Interface variants of a minibinder against an HD/PDEase domain

The surface covered on this HD/PDEase domain-containing protein from Actinomycetota ran from a helical face rich in small and hydrophobic residues, past a pair of tyrosines, to a polar region lined with charged side chains. All structures and binding outcomes described here were computed, not measured.

Target sequence: MTSSLWPNGEFDLPRIPAGWFLRPDGIDASHSIHGIGHALRVYLHADAIAANLELPPWQREAVRLAAMWHDIGRTDEEVDYYHGAKSAGKVVGMGLHNGLDPMVLETALYAVTHHSGSEPLGEQGSVRTPDPIATLAVFRVLKDADALDRVRLGDLDDRYLRLAPSRARVDVAYELLRQIR

Starting binder sequence: LEEVDPNKFFDALEEYYKIVLKYIEENKLSDEETEKAFKNFIRVFVKGLLEAFISDMFADSEQDERYAI

Predicted starting complex, target first:
């Protein structure tokens, strides 16, 4: 276990604007349990898992974007199977997708859209995407990265992690929670 | 079973449709770009909304619910 997951702290983390977490009712959710801190910890998990799996650079980019975006469409902190689709819609509605490679974008939005729904259906639906192997890989990385941050909720269960690199990150998950609030 | 409000699905679908329309207008998409935007968004997001509806209706598993929170 290391005390730091980024070597020098300079510009290794993405900037996530608080405005992405402004809810339709006017609540600023950027400091919520599904806010910027959560998004940054999921980003770091997802990028590290993708690197360990040796995913191509474009897929690493897709999973990093998906991590930042996956919860921006939440309207409360309750059970909401629709929040992935709402988040993907918000990405488009705010123009956050402009200028991105179409394959990166589609693969990231697939993972975001489906992460909050039925896992078997999310896995099955990847077959009908332009690049099923990449889509499934990014989807599974996002879901494991998101699950690792359940340490913030007190109920991380590594039996639900799908990927061996993810299961190796349990201690890191607690360290990230401490370092990134 | 959780009490399911089917209007959640229709409200999400309407909200999403309005988002796509706003994107088209603000970016002044051509007719061809508009057609591609709708086809692409429908292919990705309509499936997701249907999955969400099915998940919400049946409360599939503890695993699935963990990601809905």
């Amino acid at each position: 276990m290391t005390s730091s997951l980024w070597p020098n702290g300079e510009f290794d983390l993405p900037r996530i604007p608080a405005g992405w977490f402004l809810r339709p009712d006017g609540i600023d959710a950027s400091h919520s349990i599904h806010g910027i801190g959560h998004a940054l910890r999921v980003y770091l998990h997802a990028d590290a898992i993708a690197a360990n799996l040796e995913l191509p650079p474009w897929q690493r980019e897709a999973v990093r974007l998906a991590a930042m975006w996956h919860d921006i469409g939440r309207t409360d902190e309750e059970v909401d199977y629709y929040h992935g689709a709402k988040s993907a819609g918000k990405v488009v509605g705010m123009g956050l997708h402009n200028g991105l490679d179409p394959m990166v974008l589609e693969t990231a939005l697939y993972a975001v859209t489906h992460h909050s729904g039925s896992e078997p259906l999310g896995e099955q639906g990847s077959v009908r995407t332009p690049d099923p192997i990449a889509t499934l890989a990014v989807f599974r990385v996002l879901k494991d990265a998101d699950a690792l941050d359940r340490v913030r909720l007190g109920d991380l269960d590594d039996r639900y992690l799908r990927l061996a690199p993810s299961r190796a990150r349990v201690d890191v998950a607690y360290e990230l929670l401490r370092q990134i609030r | 079973l959780e009490e399911v409000d089917p209007n959640k699905f229709f409200d999400a679908l309407e909200e999403y449709y309005k988002i796509v329309l706003k994107y088209i207008e603000e970016n002044k998409l051509s007719d061809e770009e508009t057609e591609k935007a709708f086809k692409n968004f429908i292919r990705v997001f309509v499936k997701g909304l249907l999955e969400a509806f099915i998940s919400d209706m049946f409360a599939d598993s503890e695993q699935d619910e963990r990601y809905a929170i």

The 69-residue binder laid its first two helices against the helical face and the target's Tyr81 and Tyr82, while its third reached the polar region. Each trial was made from, and compared with, the best design so far, called the parent.

The first trial, F45T in helix 2, left predicted binding about the same, and the parent was retained. The binder's Phe45 had rested against the target's Ala88, Val92 and Leu109, whereas the smaller threonine only grazed Gly89 and Val92. New packing by helix 1 may have offset the loss.

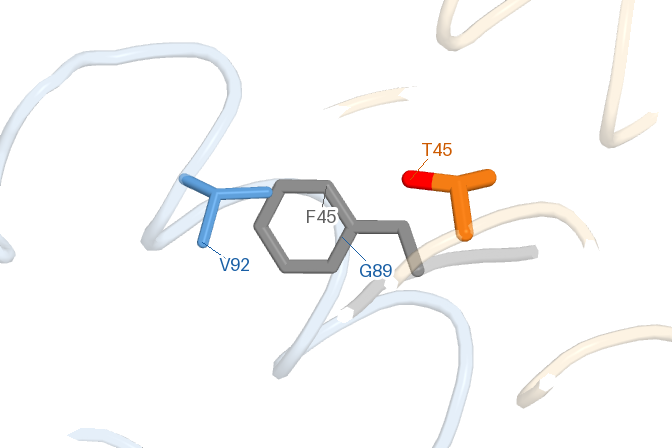
F45T near target Gly89 and Val92, with the old binder overlaid on the new pose, the old side chain gray, the new orange and target residues blue. Throughout, dashed lines are the polar contacts of just the one model drawn; a bond that most other predictions lack is treated as absent in the text.

A52L, also in helix 2, was predicted to destabilize the complex and was dropped. The binder's Ala52 had nestled against the target's Tyr81 and Tyr82. Leucine probably needed more room than was available, although the variant could not be placed reliably enough to show this.

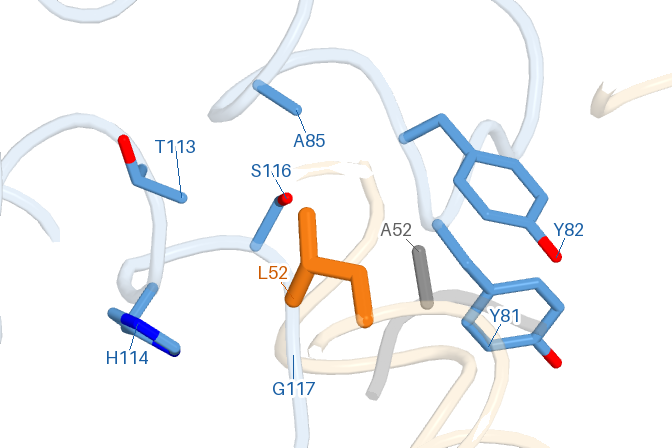
A52L among target residues including Tyr81, Tyr82 and Ala85.

D60N/A68W brought a large predicted loss and was set aside. The binder's loop residue Asp60 had no steady contact, while Ala68 in helix 3 touched target Tyr81 and hydrogen-bonded through its backbone to Arg74 and Asp80. Crowding by tryptophan seemed the likelier cause, but the edits were not separated and the variant's pose was uncertain.

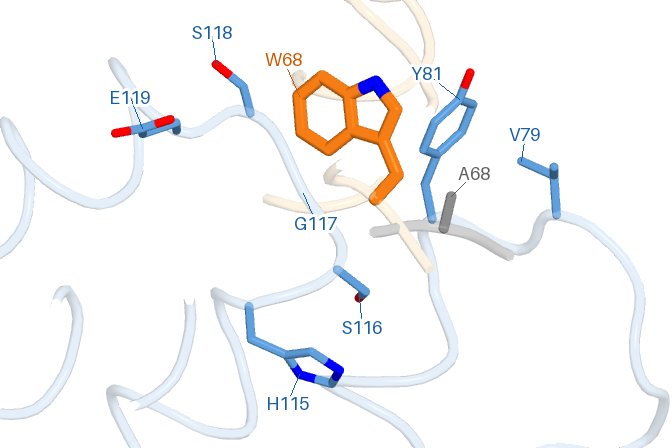
A68W near target Val79, Tyr81 and Ser116.

With R43D/I69V the modelled interface deteriorated, so the parent stayed. In helix 2, aspartate gave up the salt bridge from binder Arg43 to target Glu106. At the binder's C-terminus, valine preserved the contacts with target His34 and Val79 and added a backbone hydrogen bond to Arg74. The lost charge pair was a plausible cause, though neither edit was tested alone.

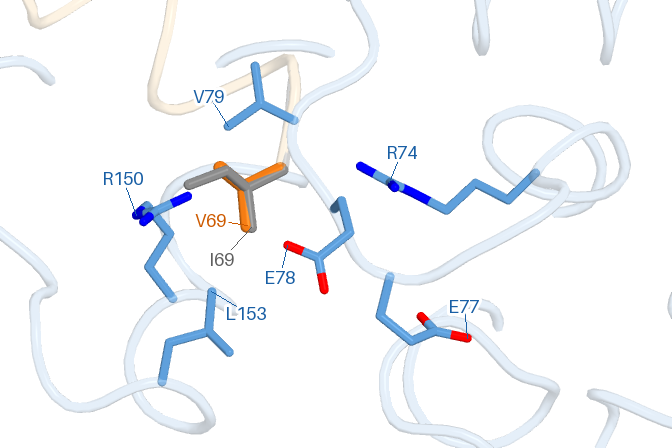
I69V beside target Arg74, Glu78 and Val79.

K8E/S55L gave a predicted loss and was not kept. The binder's Lys8, in helix 1, had leaned on target Tyr82. Its Ser55, in helix 2, had fitted against target Tyr81 and Gly117 and hydrogen-bonded to the Ser118 backbone. A leucine side chain cannot make that bond, but without a dependable pose neither edit could be singled out.

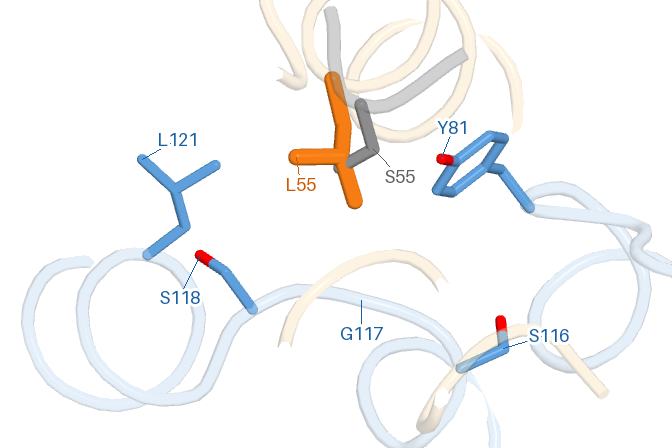
S55L near target Tyr81, Gly117 and Ser118.

Y67N, in helix 3, was predicted to stabilize the complex and became the parent. Tyrosine had packed against the target's Lys143, Asp146, Ala147 and Arg162, hydrogen-bonding to Arg162 and the Lys143 backbone. Asparagine lay against Ser116 and bonded to Glu119, Lys143, Arg162 and the Gly117 backbone. A compact amide, both donor and acceptor, apparently suited this polar site. Elsewhere, binder Tyr16 moved from target Gly89 to Pro24 and Gly73.

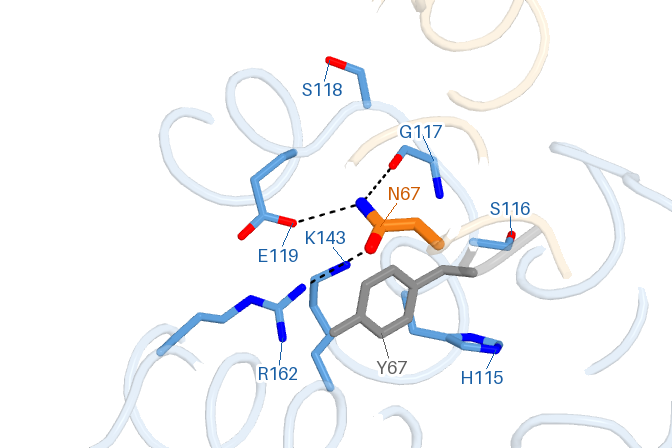
Y67N with target Ser116, Gly117, Glu119, Lys143 and Arg162.

D56T, in helix 2, made the modelled interface deteriorate and was discarded. Threonine touched the target's Tyr81 and Tyr82 as aspartate had, but the binder's neighbouring Ser55 lost its packing against target Gly117 and Ser118. The branched side chain may have disturbed the seating of this turn.

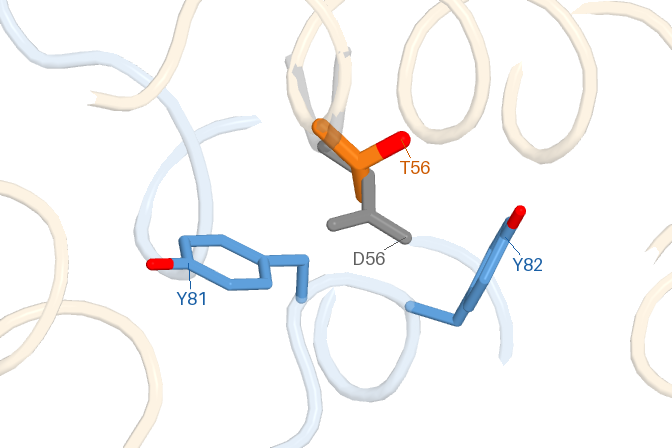
D56T beside target Tyr81 and Tyr82.

N40Q, in helix 2, produced a predicted gain and was carried forward. Both amides hydrogen-bonded to the target's His97, but glutamine also packed against it. The additional methylene presumably allowed closer contact without sacrificing the bond, although length need not be the only way to achieve that fit.

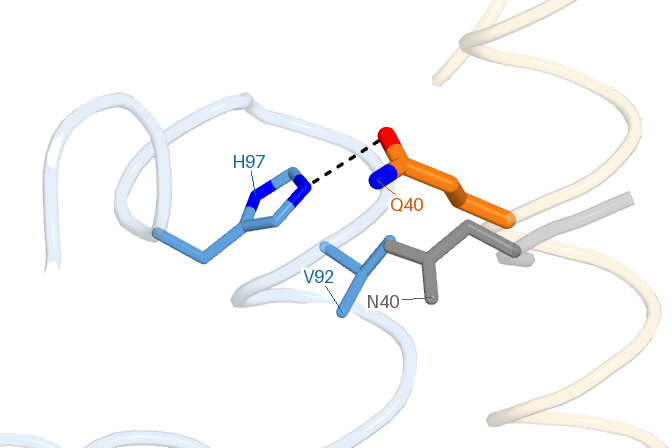
N40Q near target Val92 and His97.

E15Q/A68L was predicted to destabilize the complex greatly, leaving the parent in place. In helix 1, glutamine kept glutamate's contact with target Pro24. In helix 3, leucine spread over target Val79, Tyr81 and Ser116, and its backbone bonded to Arg74 instead of Asp80 and His83. As with tryptophan, bulk at position 68 was the suspect, although again a second edit was present.

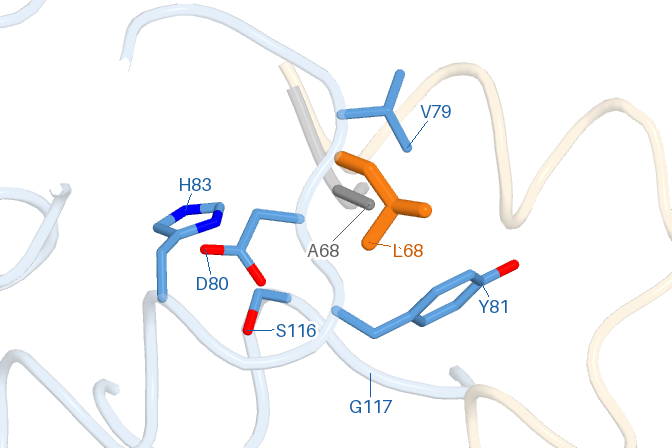
A68L among target Val79, Asp80, Tyr81, His83 and Ser116.

D64L, in helix 3, led to a large predicted loss, and the edit was dropped. The binder's Asp64 had sat against target Ser118 and accepted a hydrogen bond from the Glu119 backbone. Leucine touched Tyr81 instead, and binder Glu62 lost its bond to target Tyr160. Hydrophobic contact seemed a poor substitute for a well-placed polar anchor.

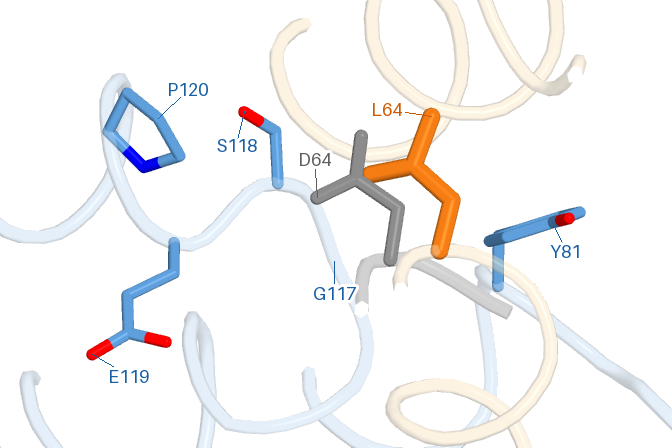
D64L near target Tyr81, Ser118 and Glu119.

With L1M/F58Y the modelled interface improved, and both edits entered the parent. The N-terminal residue made no steady contact in either form, and either ring at position 58, in helix 2, rested on target Leu121. Elsewhere, binder Glu15 exchanged target Pro24 for a salt bridge with Lys86, and binder Phe53 replaced Leu49 against target Tyr82. The edited residues' own contacts did not explain the gain.

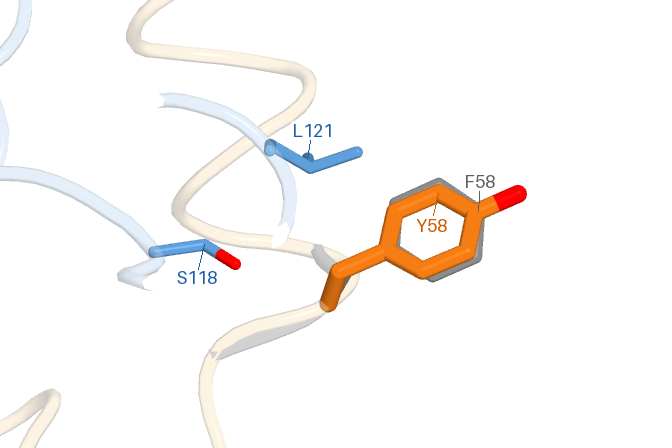
F58Y beside target Ser118 and Leu121.

Y16Q, in helix 1, made the modelled interface deteriorate sharply and was not retained. The tyrosine had spanned the target's Pro24, Gly73, Thr75, Lys86 and Lys90 and hydrogen-bonded to the Gly73 backbone. Glutamine bonded to the Lys86 and Lys90 backbones but packed only against Lys86 and Gly89, and the binder's Glu15 salt bridge disappeared. The broad reach of the ring was probably what mattered.

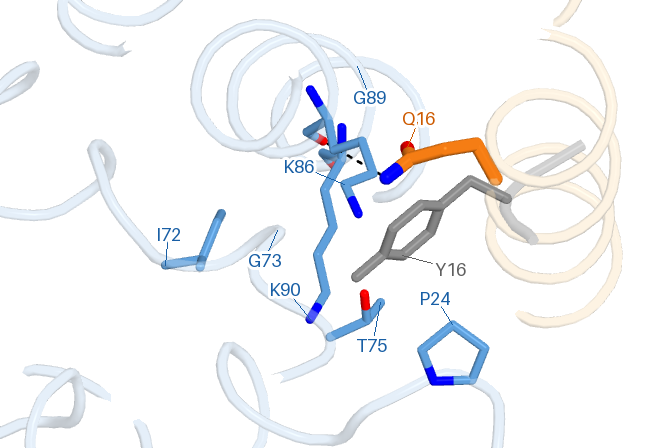
Y16Q with target Pro24, Gly73, Thr75, Lys86 and Lys90.

E2R/Q40D was predicted to stabilize the complex and became the parent. In the binder's N-terminal loop, Arg2 brushed target Tyr81, where glutamate had made no steady contact. Binder Asp40 retained both the hydrogen bond and the packing with target His97, while binder Asp56 gained a bond to target Tyr82. A carboxylate may partner histidine better than an amide does, but the credit could not be divided between the edits.

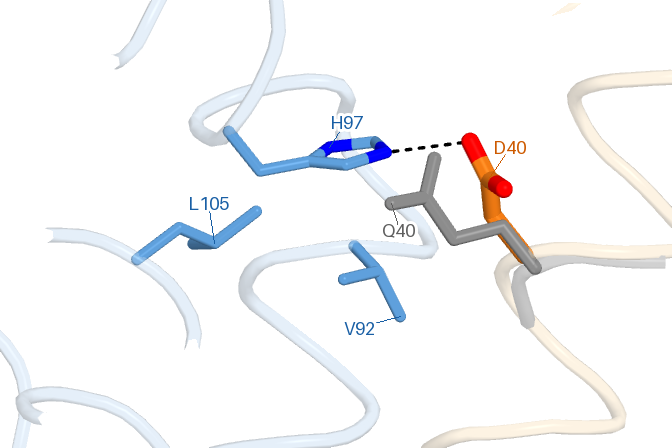
Q40D near target Val92, His97 and Leu105.

F53W/D64K gave a large predicted loss and was set aside. In helix 2, the binder's Phe53 had rested on target Tyr82, which tryptophan only skimmed. In helix 3, lysine gave up aspartate's contact with target Ser118 and its bond to the Glu119 backbone, lying against Tyr81 as leucine had. A lysine side chain cannot accept that hydrogen bond, so the missing anchor was a likely cause, although tryptophan may also have contributed.

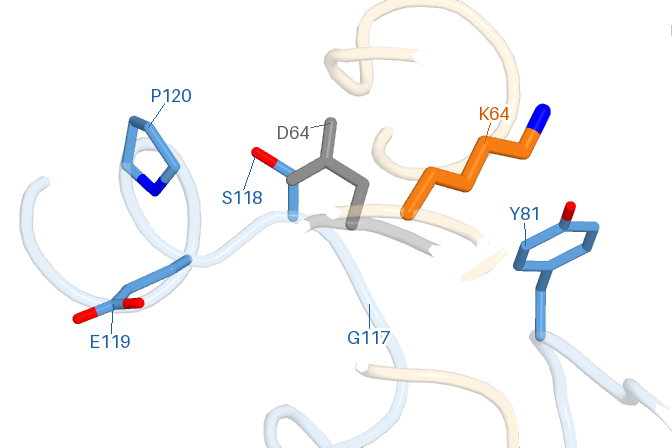
D64K near target Tyr81, Ser118 and Glu119.

Q63M, in helix 3, left the modelled interface about as favorable as before, and the parent stood. Methionine kept glutamine's packing against the target's Glu119 and Tyr160 but lost the hydrogen bond to Arg162, suggesting that this bond contributed little on balance.

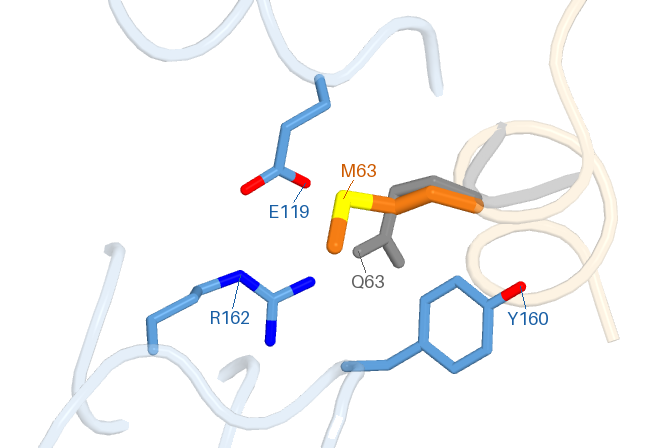
Q63M beside target Glu119, Tyr160 and Arg162.

The best design overall carried L1M/E2R/N40D/F58Y/Y67N. It showed a large predicted gain over the start, and its interface was modelled with confidence.

Final binder sequence: MREVDPNKFFDALEEYYKIVLKYIEENKLSDEETEKAFKDFIRVFVKGLLEAFISDMYADSEQDERNAI

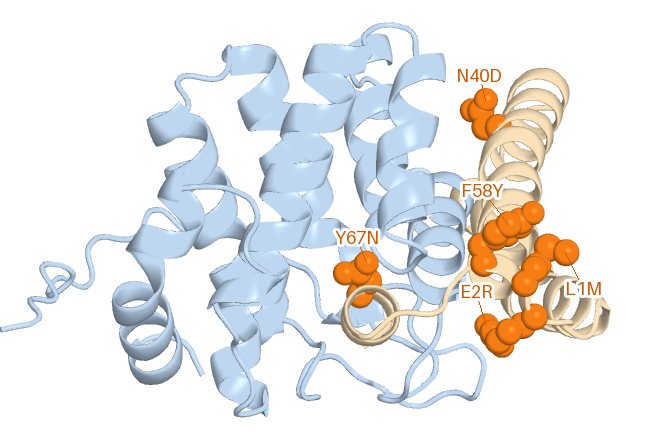
The whole final complex, with the target pale blue, the binder pale orange and side chains that differ from the start shown as orange spheres.

Against this target, the predictions favored a broad aromatic ring at binder position 16, spanning target Pro24, Gly73 and Lys90, together with compact polar residues in helix 3: aspartate at 64 for the target's Glu119 backbone, and asparagine at 67 among its Glu119, Lys143 and Arg162. Beside target Tyr81 and Tyr82, they favored alanine at binder position 52 and aspartate at 56, and at 40 a polar side chain that both bonded to and packed against target His97. Paired edits gave less direct support to binder Arg43, Ser55, Tyr58 and Ala68. The changes to avoid, by these predictions, were loss of the ring at 16, a hydrophobic or positive residue at 64, threonine at 56, and added bulk at 52 and probably at 55 and 68.